# Mutating a nanobody against a Burkholderia DUF1902 protein

The target is a DUF1902 domain-containing protein from the Burkholderia cepacia complex.

Target sequence: MGHDRASLVKVTIKREDGMLFAKSADLEGLFVCAATNEQLSKRLMQAIAKLASFTSGVEVRVDPVLEGGATASDRPIDKFIVHYAAA

Starting nanobody, numbered sequentially along the chain: EVQLVESGGGLVQPGGSLRLSCAASGRISSDGYMGWYRQAPGKGRELVAGIMLSGGNTGYADSVKGRFTISRDNAKNTLYLQMNSLRPEDTAVYYCAFLDFDAYDDNGLSFLYWGQGTLVTVSS

Computed backbone of the complex, before any changes:
């Protein structure tokens, strides 16, 4: 019973002078900056989707990996699930 | 081969509660991610809660934080979603998912397994 194909994209996030910068060894060419965690996550999902779709030649959907404390967290999201459309 | 079977969906009034279950059969690796997705009519599937298997870390989408709780019973190989304070916008088909970090296909992609879904309707 196989289902979809997916990949895990891990990003490295650094804070410098009130800005967040993200890149990934899992997806060459990914570079994103933003002022807030929410903005960074949104921009990352958009950038990852574009790069992964370009490289694979199919539409992709990107979801964040949700993890953190039980009471919610403002930590930046640094792992993303890329779902690849079936050919 | 992993199979996932959801249960616990139904019709509930706003403010009510439901507990969803996802029974997993087959081998569940020690390194992976399990989560609950939902899909409202005419909308895309969205991840609402997840748990990292290697550390037990849980996380939630902003729309459900403080209302939903994900948990796992390793002895029974079952994932749960406790849904409280339900709202009409929570109406959706809820899917259990397992992303296996220990297995890859020939292209280096991980397998993502889905259940059949269980319908939750929140309406007065």
């Amino acid at each position: 019973m196989g289902h979809d194909r997916a990949s895990l994209v891990k990003v490295t996030i650094k804070r410098e002078d009130g800005m967040l910068f993200a890149k990934s060894a899992d997806l060459e060419g990914l570079f994103v900056c933003a002022a807030t965690n929410e903005q960074l996550s949104k921009r990352l999902m958009q950038a990852i989707a574009k790069l992964a779709s370009f490289t694979s030649g199919v539409e992709v959907r990107v979801d964040p990996v949700l993890e953190g404390g039980a009471t919610a967290s403002d930590r930046p999201i640094d792992k993303f699930i890329v779902h690849y459309a079936a050919a | 081969e992993v199979q996932l079977v959801e249960s616990g969906g139904g019709l509930v009034q706003p403010g009510g509660s439901l507990r969803l279950s996802c029974a997993a059969s087959g081998r569940i690796s020690s390194d992976g991610y399990m989560g609950w997705y939902r899909q409202a009519p005419g909308k895309g599937r969205e991840l609402v809660a997840g748990i990292m298997l290697s550390g037990g870390n849980t996380g939630y989408a902003d729309s459900v934080k403080g209302r939903f709780t994900i948990s796992r019973d390793n002895a029974k190989n079952t994932l749960y979603l406790q849904m409280n304070s339900l709202r009409p916008e929570d109406t959706a088909v809820y899917y259990c998912a397992f992303l296996d970090f220990d297995a890859y296909d020939d292209n280096g992609l991980s397998f993502l397994y889905w259940g059949q879904g269980t319908l939750v309707t929140v309406s007065s």

Every structure and binding outcome here comes from prediction, and none from measurement.

## T58Y/L112A

T58Y/L112A in the binder greatly strengthens predicted binding to the target. In CDR2, Y58 keeps threonine's backbone hydrogen bond with target G68, adds one with G69 and packs against that glycine, whose exposed backbone may suit a flat ring. In CDR3, A112 keeps its backbone bond with target D4 and now rests on D4 instead of A6 and H83. Binder G59 also gains a backbone bond with target L66. Neither mutation can be credited alone, and both enter the current lead.

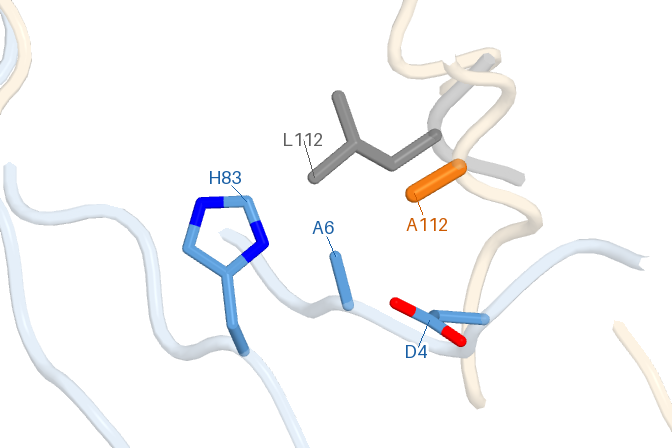
L112A beside target D4, A6 and H83, with the old side chain gray, the new one orange and target residues blue. These views use one predicted model apiece and draw its polar contacts as dashes; some don't hold up in repeat predictions, and the text doesn't count them.

## S110N/Y113L

With S110N/Y113L, predicted binding goes down sharply. In the current lead, S110 pairs its backbone with target A6, and Y113 lies against target H3. The variant cannot be placed reliably and is dropped. Since a backbone bond does not require serine, the missing ring at 113 is the likelier cause.

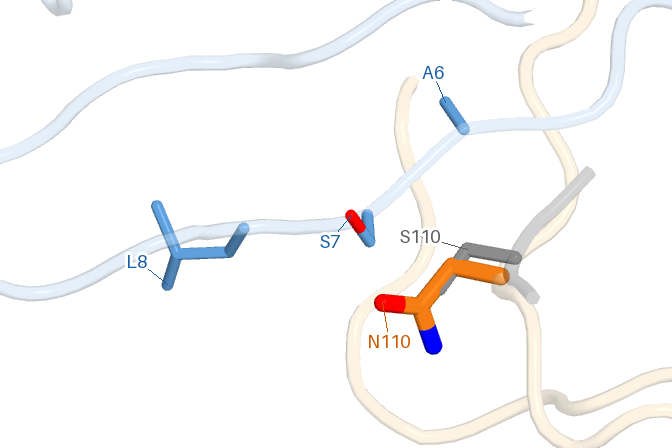
S110N beside target A6, S7 and L8.

## Y33A/F101G

The binder is altered by Y33A/F101G, and its modelled grip loosens greatly. Y33 in CDR1 covers target V65 and I81 and hydrogen-bonds to the backbone of L66, while binder F101 meets target L8. Removing both rings probably uncovers these hydrophobic residues. No dependable binding geometry emerges, and the current lead stays.

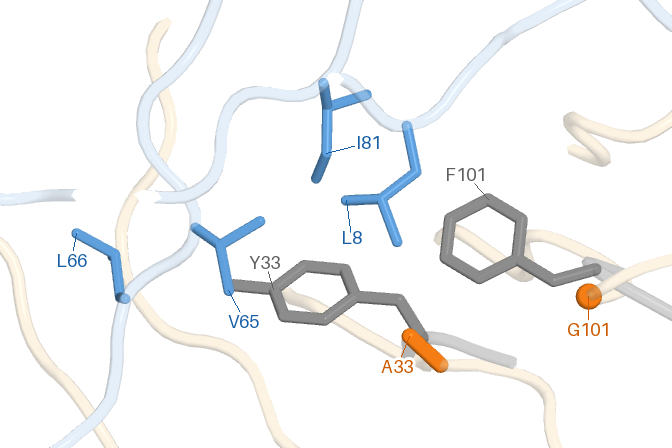
Y33A/F101G laid onto the current lead's pose, with target L8, V65, L66 and I81.

## L99G/S110A

Built from the current lead, L99G/S110A is predicted to be a far weaker binder and is set aside. Glycine removes the side chain that touches target I81 and H83 and may make CDR3 floppier. Alanine at 110 could in principle keep the backbone bond with target A6, but the variant's placement is too uncertain to tell.

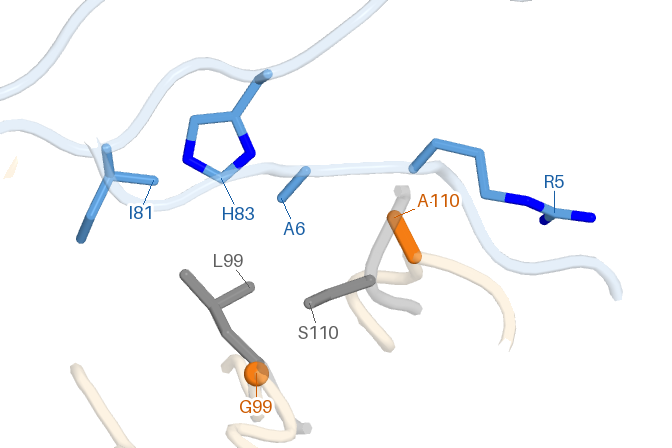
L99G/S110A laid onto the current lead's pose, with target R5, A6, I81 and H83.

## L99F/L109G

When it comes to L99F/L109G, computed binding gets much worse, with no convincing complex. Phenylalanine may be too bulky for the space L99 fills against target I81 and H83, while glycine removes the side chain that L109 lays against target R5 and Y84. Either could be responsible, and neither is kept.

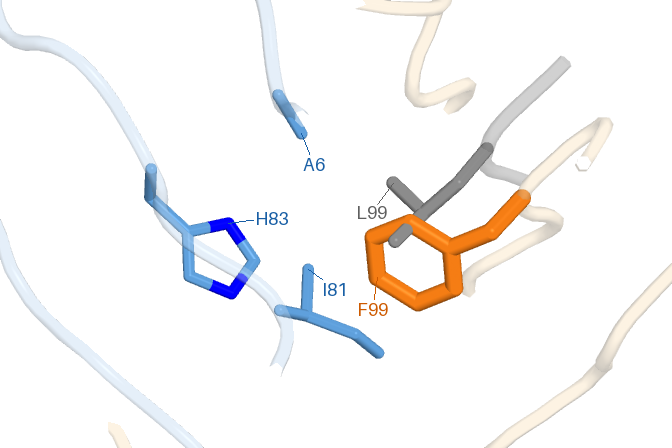
L99F beside target A6, I81 and H83.

## Y104T/L109K/S110N/A112N

Y104T/L109K/S110N/A112N in CDR3 strengthens predicted binding. N112 retains the backbone bond with target D4, adds hydrogen bonds to D4 and H83, and touches A6. An amide plausibly suits these polar neighbours better than a methyl group does. Binder W114 also gains a backbone bond with target G2.

K109, with its long aliphatic stem, preserves leucine's packing against target R5 and Y84. N110 keeps the backbone bond with target A6, and position 104 has no lasting contact before or after. The contacts point toward N112 without isolating it. All four mutations join the current lead.

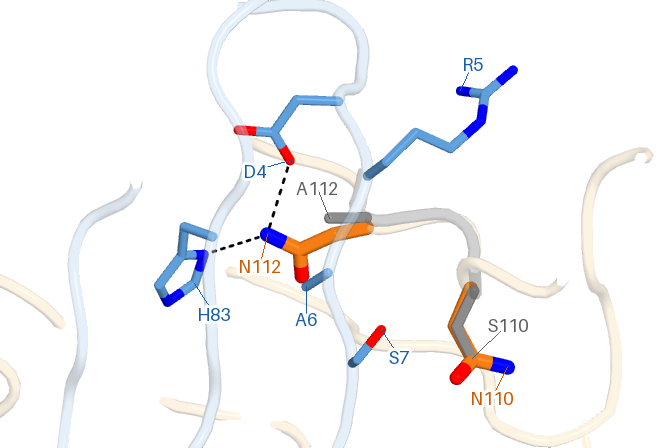
A112N and S110N beside target D4, R5, A6, S7 and H83.

## F101L/N112L

With F101L/N112L, predicted binding goes down. L101 still reaches target L8. L112 keeps the backbone bond with target D4 and nestles against D4, A6 and H83, but cannot make asparagine's side-chain hydrogen bonds, which may explain the decline. Farther away, binder G59 loses its bond with target L66. The current lead is unchanged.

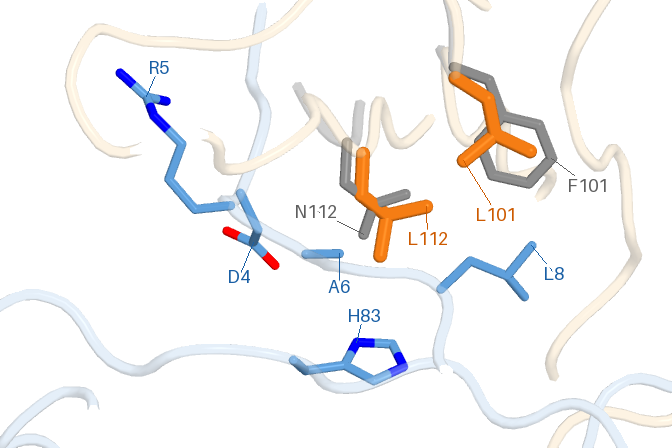
F101L/N112L beside target D4, R5, A6, L8 and H83.

## G55N/F101L

The binder is altered by G55N/F101L, and its predicted grip tightens. N55 in CDR2 just grazes target E67, where glycine has no stable contact, and L101 takes over the packing against target L8. Binder Y58 gains contact with target A70, while N112 loses its packing against target D4. These small shifts do not clearly explain the gain.

Both mutations enter the current lead. Because F101L is tolerated here, N112L looks like the more probable liability in the previous variant.

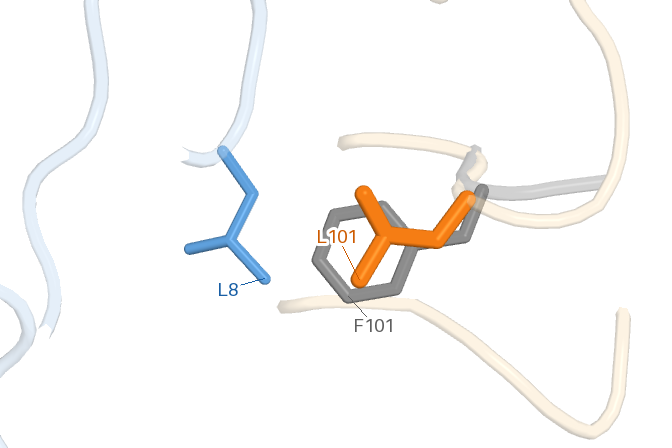
F101L beside target L8.

## L99V/F111M

The L99V/F111M variant is expected to bind more weakly than the current lead and is not kept. The shorter V99 still touches target A6 but no longer reaches I81. M111 maintains phenylalanine's contact with target R5 and adds H3. Elsewhere, binder Y37, Y58 and D105 lose packing against target H83, A70 and R5, respectively. Lost reach at 99 is a plausible cause, although M111 may contribute.

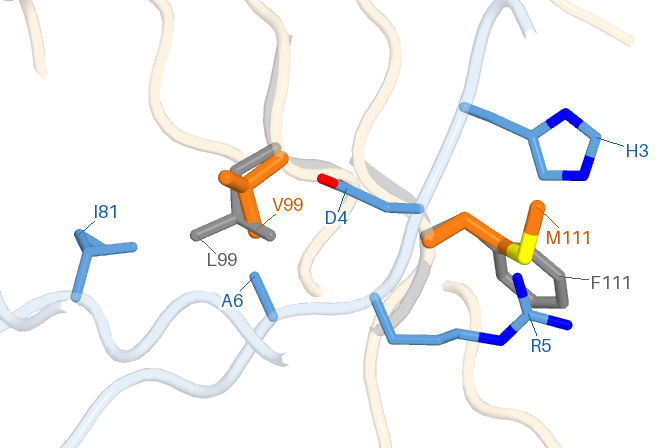
L99V/F111M beside target H3, D4, R5, A6 and I81.

## Y58N/D105Y/F111D/N112H

As for Y58N/D105Y/F111D/N112H, modelled binding gets far worse. The binder shifts, and none of the four new residues holds a steady contact. Gone are Y58's bonds to target G68 and G69, D105's salt bridge and F111's packing with target R5, and N112's bonds to target D4. So many losses prevent singling out one mutation, and the current lead stands.

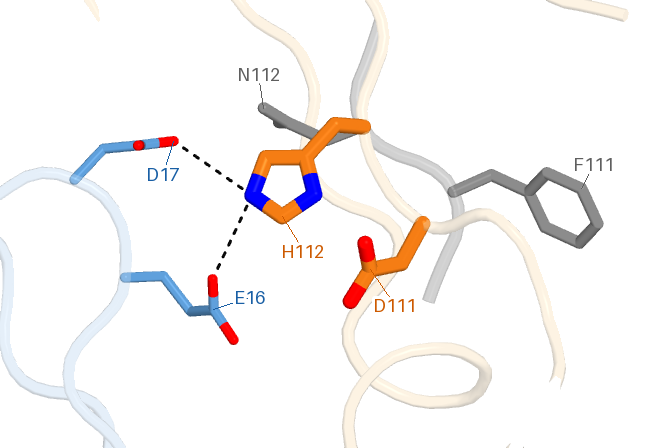
N112H and F111D near target E16 and D17, with the old binder laid onto the new pose.

## L101P/N112L

L101P/N112L in the binder greatly weakens predicted binding and is discarded. P101 loses the contact with target L8, and its constrained backbone may distort CDR3. L112 retains the backbone bond with target D4 and packing against A6, but again forfeits the side-chain bond to D4. Binder Y58 also stops packing against target G69 and A70.

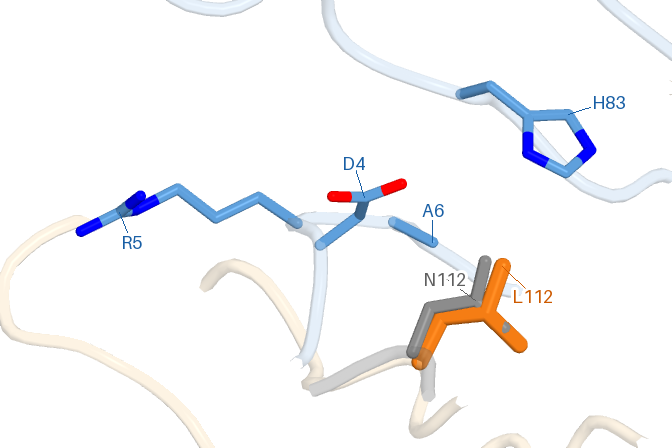
N112L beside target D4, R5, A6 and H83.

## N55D/Y58F

With N55D/Y58F, predicted binding stays about where it is. F58 keeps the backbone bonds with target G68 and G69 and still lies against G69, though not A70, suggesting that the tyrosine hydroxyl is dispensable. D55 loses the faint touch on target E67, perhaps through charge repulsion. Binder N57 may compensate with new hydrogen bonds to target E67 and G68. The current lead is retained.

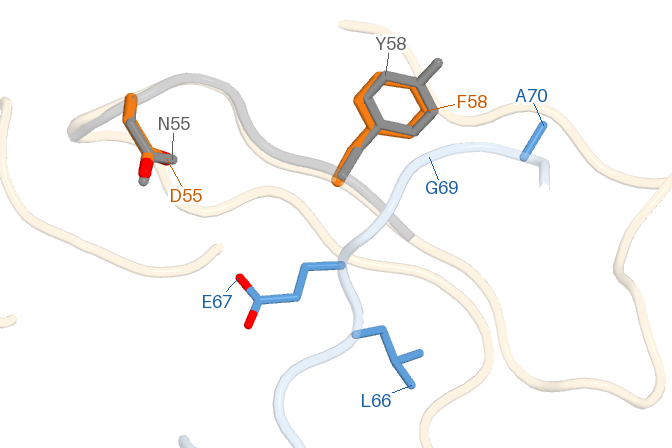
N55D/Y58F beside target L66, E67, G69 and A70.

## Y58W/G59R/L101I/Y113H

The binder is altered by Y58W/G59R/L101I/Y113H, and its computed grip loosens drastically. In the current lead, Y58 and G59 pair backbone to backbone with the target's L66–G69 stretch, where tryptophan and arginine may be too large. The other mutations could disturb packing against target L8 and H3. Without a trustworthy pose these remain guesses, and nothing is carried forward.

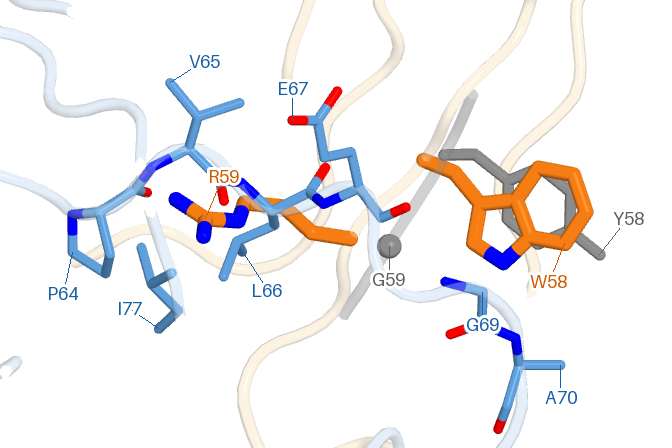
Y58W and G59R laid onto the current lead's pose, with target P64 to E67, G69, A70 and I77.

## L99D/F111G

Built from the current lead, L99D/F111G is much the weaker binder in prediction and has no well-defined pose. Aspartate would put a charge against nonpolar target A6 and I81, probably a costly burial. Glycine removes the ring that rests on target R5. The variant is dropped.

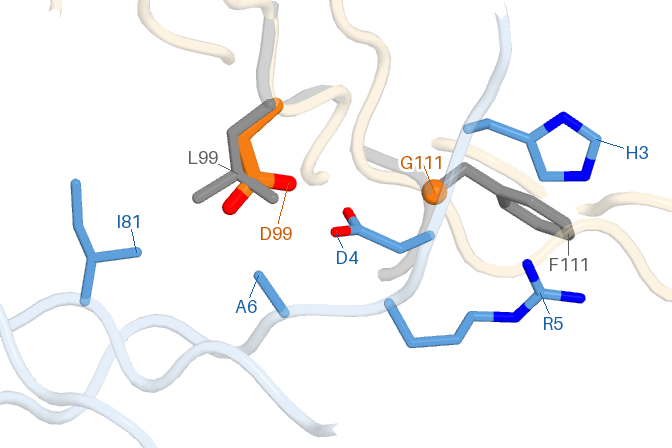
L99D/F111G laid onto the current lead's pose, with target H3, D4, R5, A6 and I81.

## G59E/N110A

When it comes to G59E/N110A, expected binding gets far worse, and no reliable complex emerges. Both original residues bind through their backbones, G59 to target L66 and N110 to target A6. Glutamate may crowd that close approach or repel target E67, although alanine at 110 has now appeared in two poor variants as well. The current lead stays.

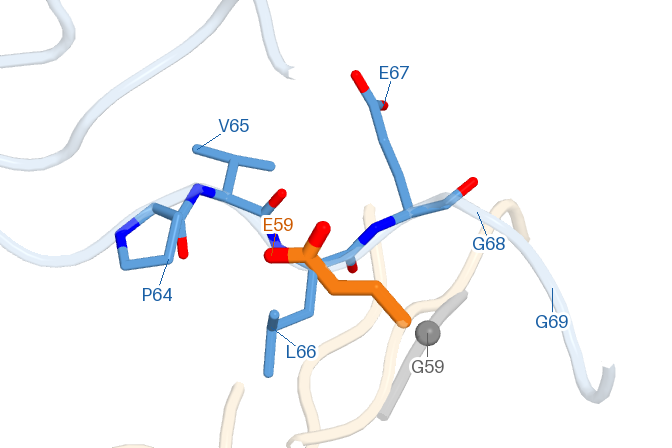
G59E laid onto the current lead's pose, with target P64 to G69.

## Y33G/L101M

Y33G/L101M in the binder severely weakens predicted binding and leaves its placement unresolved. Methionine could plausibly still reach target L8, but glycine cannot replace Y33's packing against target V65 and I81 or its bond to L66. This echoes the Y33A variant, though neither isolates position 33. The mutations are not kept.

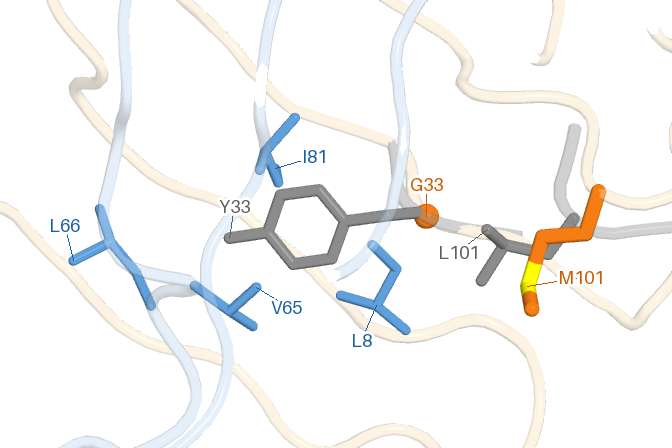
Y33G/L101M laid onto the current lead's pose, with target L8, V65, L66 and I81.

## G55N/T58Y/F101L/Y104T/L109K/S110N/L112N

The best design overall carries these mutations. It is predicted to bind far better than the starting nanobody, with a confidently modelled interface.

Final sequence: EVQLVESGGGLVQPGGSLRLSCAASGRISSDGYMGWYRQAPGKGRELVAGIMLSNGNYGYADSVKGRFTISRDNAKNTLYLQMNSLRPEDTAVYYCAFLDLDATDDNGKNFNYWGQGTLVTVSS

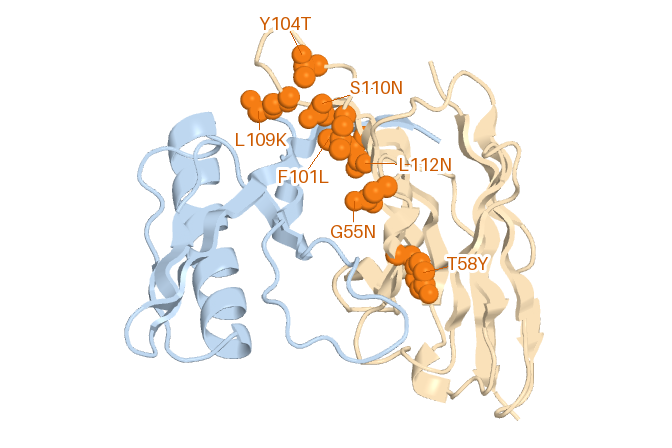
The final complex, with the target pale blue, the binder pale orange and side chains that differ from the start as orange spheres.

## What this target wants from a binder

The predictions favor backbone pairing in two places: binder 110, 112 and 114 along the target's N-terminal strand, and binder 58 and 59 along its L66–G69 loop. Along the strand, they prefer asparagine at 112 to hydrogen-bond with target D4, with binder D105, F111 and a long side chain at 109 surrounding target R5, and binder Y113 against target H3. At the loop, they prefer tyrosine or phenylalanine at 58, followed by glycine.

The favored hydrophobic contacts are binder Y33 on target V65 and I81, L99 on target A6 and I81, and leucine or phenylalanine at 101 on target L8. Framework Y37 and W114, never mutated here, pack against target H83.

The predictions disfavor variants that strip the ring from 33, resize or charge 99, put proline or glycine at 101, add a long charged side chain at 59, or return 112 to leucine. Because every variant combines mutations, these single-position preferences remain inferences.